Minibinder designs against a bdelloid JmjC domain-containing protein

Target sequence: MPKQSLLKLGGKKMTHQVVPCVRRAHGSGAIFPLTCAQQRLFSVNYHHEGAVHHWYIIPTYERDVLQKAISPKNVPVCLDHGQLLVDPSILEKHHIRYHRIKQRPNEFVVLAAGTLAQSFSEGANWSESIDFALPGWIEEGRASAATSPCQCDISNNYSLNTIDVTLFTHNLIEKYISSHLYFESIAIIII

Starting binder sequence: RVRRVVDDPDVYFRLRLDDDDDDVSYVYVVIYVDGVAYLLVLYIYRDERGRRRLDIEIYYIRR

Folding the sequences together gives this model.
Amino acid sequence: MPKQSLLKLGGKKMTHQVVPCVRRAHGSGAIFPLTCAQQRLFSVNYHHEGAVHHWYIIPTYERDVLQKAISPKNVPVCLDHGQLLVDPSILEKHHIRYHRIKQRPNEFVVLAAGTLAQSFSEGANWSESIDFALPGWIEEGRASAATSPCQCDISNNYSLNTIDVTLFTHNLIEKYISSHLYFESIAIIII
Amino acid sequence: RVRRVVDDPDVYFRLRLDDDDDDVSYVYVVIYVDGVAYLLVLYIYRDERGRRRLDIEIYYIRR
């Protein structure tokens, strides 16, 4: 559990929703279809051990174009819950920006809020992911809450596991930031 | 402590954990979101059963 995440300020229920998730590929060609982190949160994935993992990363600003490119008329397709595997040629045909990267052992991949990703492994491996919030997430979280419930085959009520974004008032965010101003180690640098 | 320059920081970045010989290994990265700088501390530790686990700490850096 991230110790300093904004999600800790949202109480017990929100802490439960961000529990680290272990992911295992059991052999070559293990495929992880297109997803977005729950509530469109930031995420970090660490490759612990094993074969190389490949990522196709689609920025959140391409979401609407992608939705239109792959949806039948009048029927939106869920992009967030692993219901799709998108052929990169479709992304290129529709001029949808994406990034292809390799993740080797001992490497972290950090995705910004709302980023879509699909991936696959060259062989057996395992990794670990944590979802987390920053103030930049609030806008993406509000958009997620305002969207109609997903009509995919997920039987659990999405609202039962949804972080209530109204709990993140400006005052609460400022309190969280101020409590972490103090910093002992030299931070170096650059994005 | 070593960090990596990332490819597209508004979308994603990739970092490598290059150094260490301890029970806890970590890397620091600064990211900017809407003009505000944050320090992310990404670290790998061994839990009480000896399994490697990921954790993260986040600090605000005043501009």

The 63-residue binder met this JmjC domain-containing protein from Bdelloidea mainly through its strands. Its second strand paired backbone to backbone with target N106, F108 and V110. Its third to fifth strands covered a hydrophobic surface that included target V44, Y46, F108, I130, F132 and L134. All structures and binding outcomes here were computed, and none was measured.

Each design was made from the template, meaning the best binder up to that point.

Design 1. Incorporating V11->T/Y60->R was predicted to boost affinity. In a binder loop, threonine kept valine's backbone hydrogen bond with target A112, added one to T115, and rested against P59 and H99. On the fifth strand, arginine stayed against target I177 but exchanged tyrosine's L181 contact for a backbone bond with F183. Either substitution could have supplied the gain, and both entered the template.

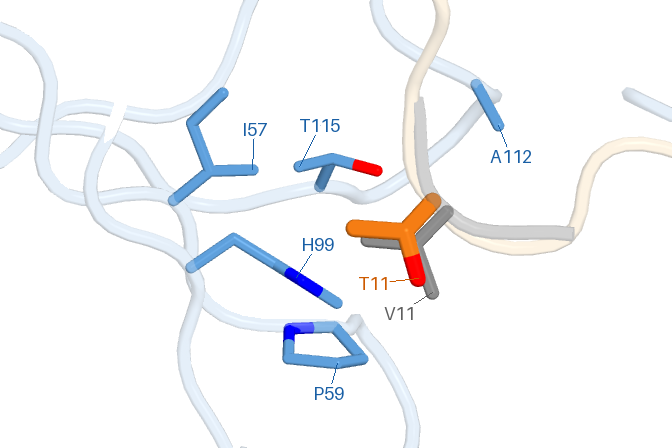
V11->T near target P59, H99, A112 and T115, with the old side chain gray, the new one orange and target residues blue. Only one of the repeated predictions is pictured each time, with dashes for its possible hydrogen bonds; only those that persist from model to model count as bonds in the text.

Design 2. With D10->L/L54->Y, the modelled complex seemed far more loosely bound, and no reliable pose emerged. Binder D10 had only grazed the target from a loop, whereas L54, on the fifth strand, had nestled among target Y46, F108, E128, S129 and I130. Tyrosine may have fitted that site poorly, though its effect was not isolated. The template stood.

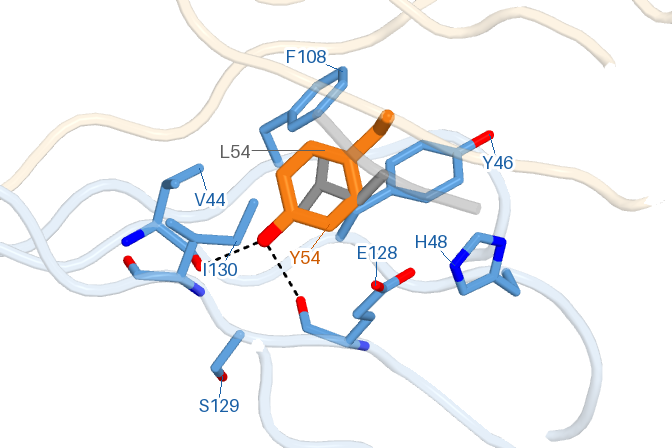
L54->Y among target Y46, F108, E128 and I130.

Design 3. The takeaway for L17->I/L54->H was that predicted binding deteriorated. Isoleucine preserved the second strand's contacts with target Y46, N106 and F108. Histidine kept most of leucine's neighbors and added a hydrogen bond to the target E128 backbone, which perhaps did not repay placing a polar ring in hydrophobic surroundings. Neither substitution was kept.

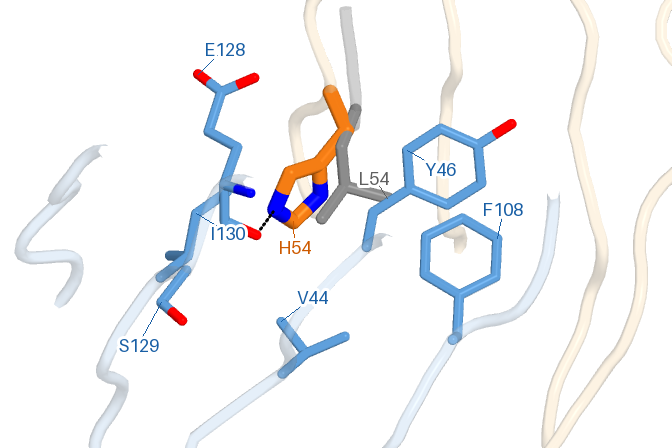
L54->H among target V44, Y46, F108, E128 and I130.

Design 4. Incorporating D10->Y/L39->A left predicted affinity about the same. Tyrosine, like the aspartate before it, only brushed target A112. Alanine gave up the fourth strand's contact with target F183 and the binder shifted, suggesting that this contact was dispensable. The template was unchanged.

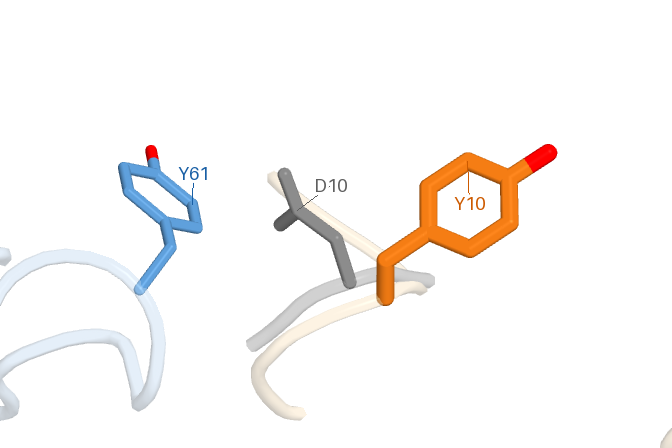
D10->Y near target Y61.

Design 5. With R16->P/R60->E, the modelled complex seemed just as tightly bound. Proline removed a salt bridge to target E107 and a hydrogen bond to the P105 backbone. Glutamate lost the backbone bond with target F183 and scarcely reached I177 in the shifted pose. The contacts did not explain why these losses cost so little. Neither substitution was adopted.

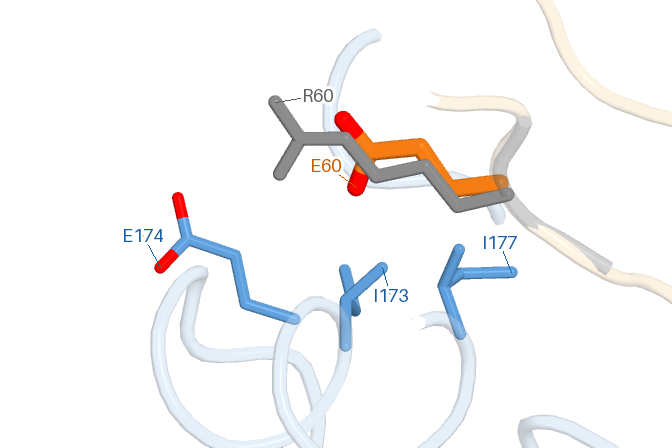
R60->E near target I173, E174 and I177, with the old binder laid onto the new pose.

Design 6. For L39->I/L40->Y, the takeaway was a sharp deterioration in predicted binding. On the fourth strand, position 39 moved from target F183 to I186, while tyrosine pressed on target F132 and L134 where leucine had only skimmed F132. The pose shifted, and binder Y38 lost target L134. Since position 39 had tolerated alanine, a poor fit of tyrosine seemed the likelier cause. Both were dropped.

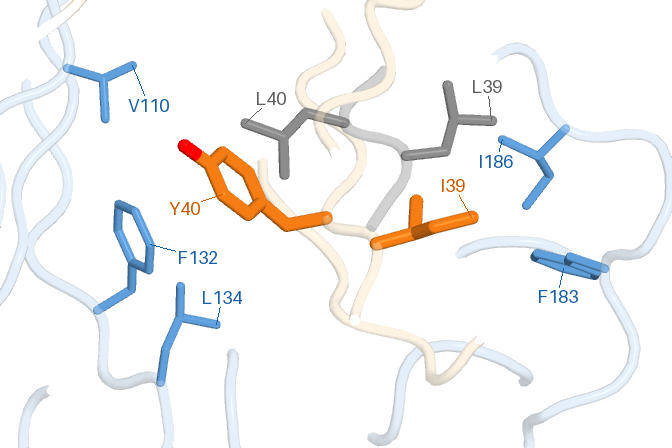
L39->I/L40->Y near target F132, L134, F183 and I186.

Design 7. Incorporating P9->K/F13->I made little difference to computed affinity. Lysine lost the loop proline's faint contact with target A112. Despite a shift in pose, isoleucine retained both phenylalanine's packing and its backbone bond with target V110, so an aromatic ring appeared unnecessary there. The template stayed.

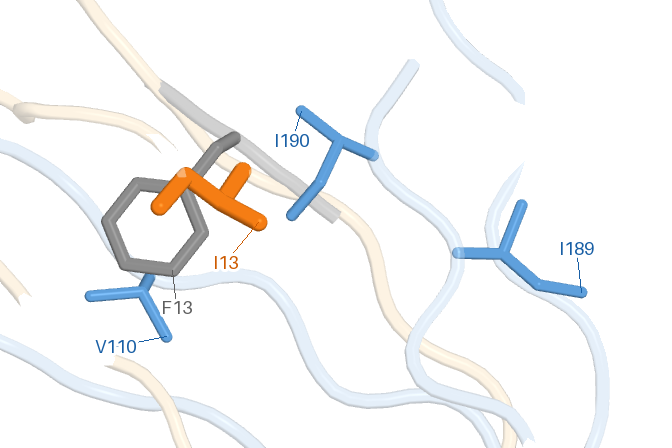
F13->I near target V110, I189 and I190, with the old binder laid onto the new pose.

Design 8. With L40->Q/I56->Y, the complex was predicted to be far more loosely bound, and the binder could not be placed with confidence. Binder I56 had lain against target P2, I130 and F132, with binder L40 also near F132. A polar amide, a bulky phenol or both may have disrupted this nonpolar patch. Neither was retained.

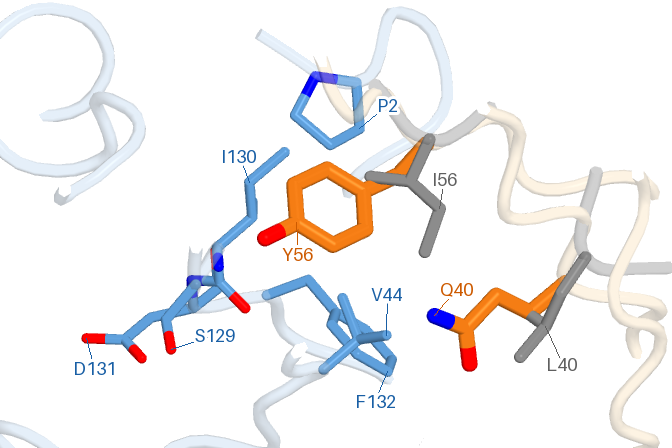
L40->Q/I56->Y near target P2, I130 and F132, with the variant laid onto the earlier design's pose.

Design 9. The takeaway for L42->K/L54->I was that predicted binding deteriorated greatly, leaving no dependable pose. Binder L42 had covered target V44 and F108, and binder L54 had shared F108. Burying a lysine charge there would probably be costly, and isoleucine's different branching may have added strain. The template was left alone.

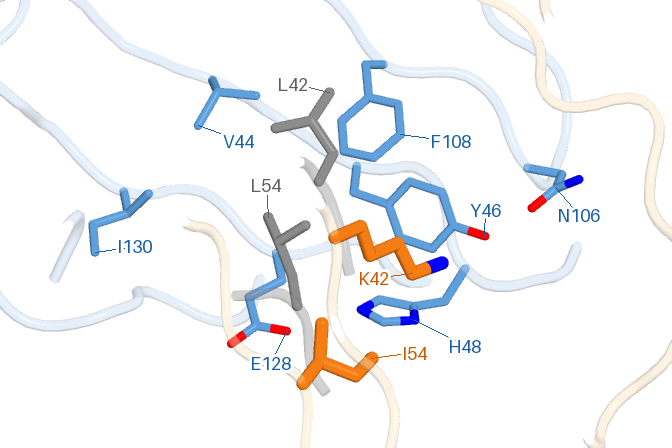
L42->K/L54->I among target V44, Y46, F108 and I130.

Design 10. Incorporating D34->Y/R62->M was not expected to alter affinity appreciably. Tyrosine stayed at the fringe near target G136, now also grazing E139, and methionine lost arginine's contact with target Y182. Although the pose moved, both loop positions appeared peripheral, and neither substitution was carried forward.

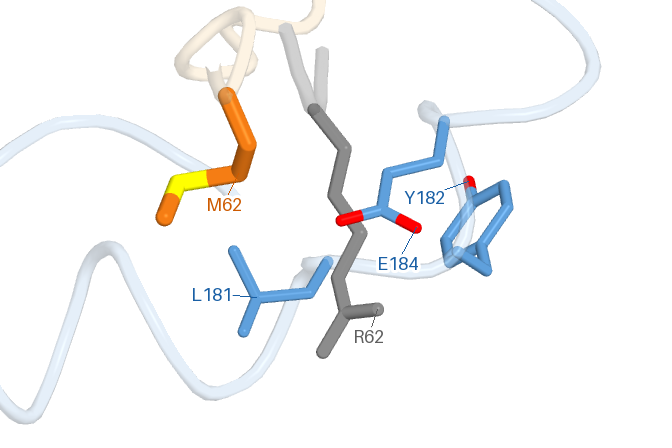
R62->M near target L181, Y182 and E184.

Design 11. With L15->A/E57->D, the modelled complex seemed about as tightly bound. Alanine still touched target F108 and kept the backbone bond to it, which needs no long side chain. Aspartate lightly met target P2, K3 and Q4, where glutamate had brushed only K3. The template did not change.

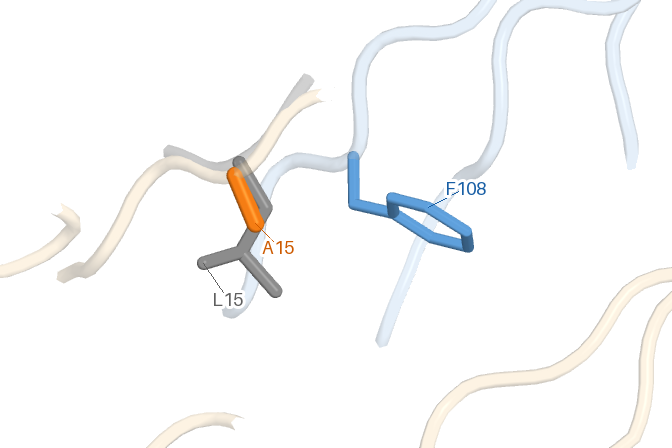
L15->A beside target F108.

Design 12. For D20->P/E57->D, the takeaway was that predicted binding improved. Proline just reached target N106 from a loop position that had made no lasting contact. This time binder D57 settled against target K3 and hydrogen-bonded to the Q4 backbone. Proline may have stiffened the loop usefully, or L15->A may have masked a benefit of aspartate in design 11. D20->P and E57->D both joined the template.

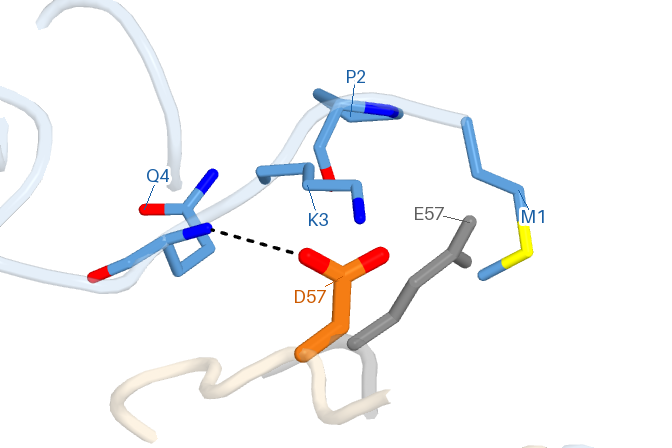
E57->D beside target M1, P2, K3 and Q4.

Design 13. Incorporating L15->A/L40->F was predicted to reduce affinity. Alanine again held target F108, although binder V27 lost its contact there. Phenylalanine added target L134 to leucine's F132 contact. Because alanine had been tolerated in design 11, suspicion fell on the ring, which may have touched more surface while fitting less well. The pair was discarded.

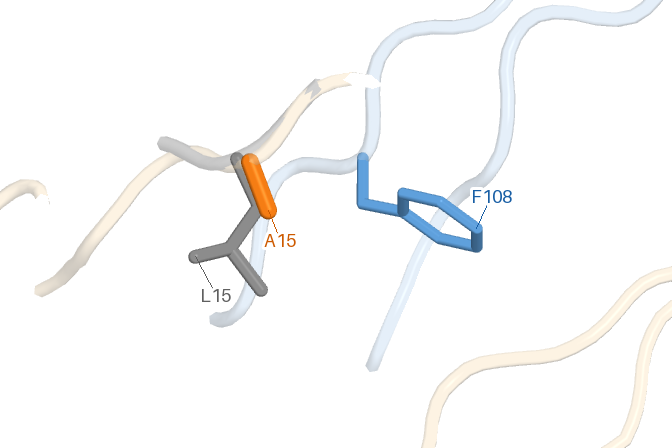
L15->A next to target F108.

Design 14. With D8->N/R14->V, the computed complex seemed just as tightly bound. Neither residue at loop position 8 engaged the target steadily. Valine lost arginine's hydrogen bond to the target K102 backbone and only grazed I101, suggesting that those interactions contributed little. The template remained.

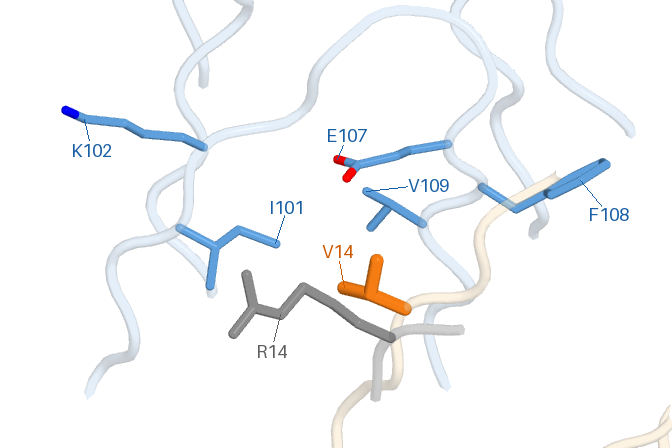
R14->V near target I101, K102, E107 and V109.

Design 15. The takeaway for L15->W/I58->L was weaker predicted binding. Tryptophan kept target F108 and extended to V110, while leucine met target F132 and L134 as isoleucine had. The pose shifted, and binder L17 came away from target Y46. The large indole may have displaced neighboring packing, but the altered shape at position 58 could also have mattered. Neither was kept.

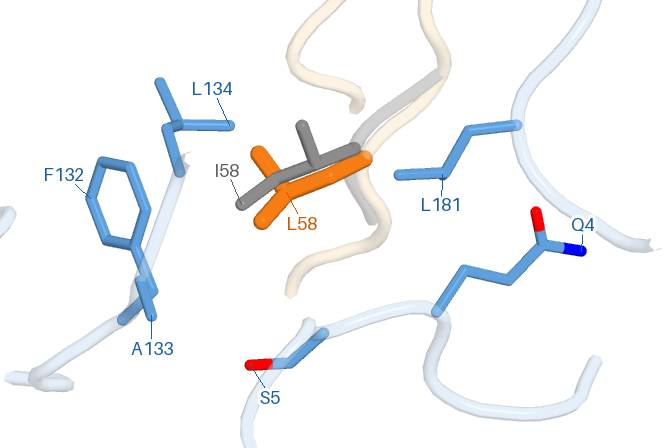
I58->L near target F132, A133, L134 and L181.

Design 16. Incorporating F13->I/Y38->D left predicted affinity essentially unaltered. Isoleucine again preserved the contacts with target V110. On the fourth strand, aspartate stayed against target L134 and P135 and added a hydrogen bond to the G136 backbone. Losses in the shifted pose, including binder Y59 against target L181, may have offset that gain. The template was retained.

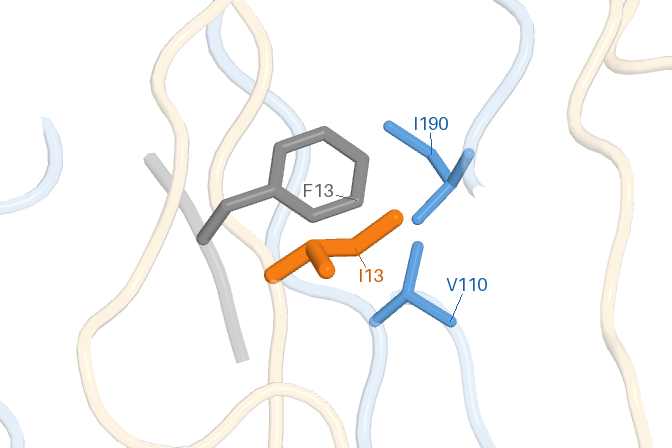
F13->I near target V110 and I190.

The best binder was design 12, which carried V11->T/D20->P/E57->D/Y60->R. Its interface was modelled with confidence, and its predicted binding was far better than that of the starting binder.

Final binder sequence: RVRRVVDDPDTYFRLRLDDPDDDVSYVYVVIYVDGVAYLLVLYIYRDERGRRRLDIDIYRIRR

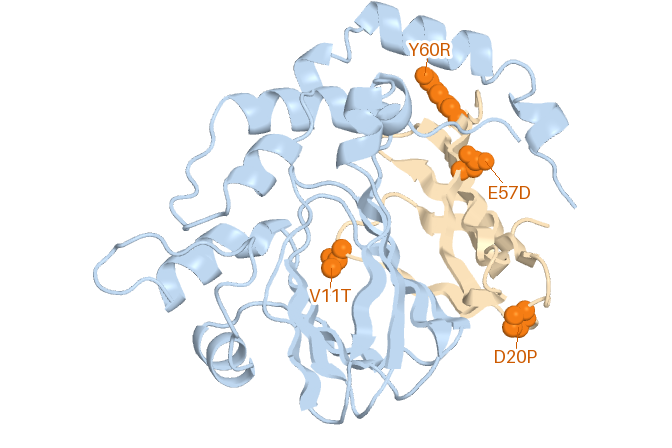
The whole final complex, with the target pale blue, the binder pale orange and the side chains that differ from the start as orange spheres.

The predictions favored a binder that paired its second strand with target N106, F108 and V110 and covered the adjoining hydrophobic surface with aliphatic side chains. Binder L42, I44 and L54 gathered around target F108, while binder L40, I56 and I58 surrounded target F132. Every design that altered position 40, 42, 54, 56 or 58 fared worse, although each carried two substitutions. That pattern argued for keeping the existing leucines and isoleucines and avoiding rings, polar groups and charges there.

At the edges, the predictions favored binder T11 together with R60, and P20 together with D57, the short acid beside target K3 and Q4. Along the binder's paired strand, backbone bonding seemed to matter more than side-chain identity: isoleucine at 13 and valine at 14 were tolerated, though tryptophan at 15 was suspect. Extra contacts from larger side chains did not reliably improve predicted binding, and the gains came from refining the edges around an intact aliphatic core.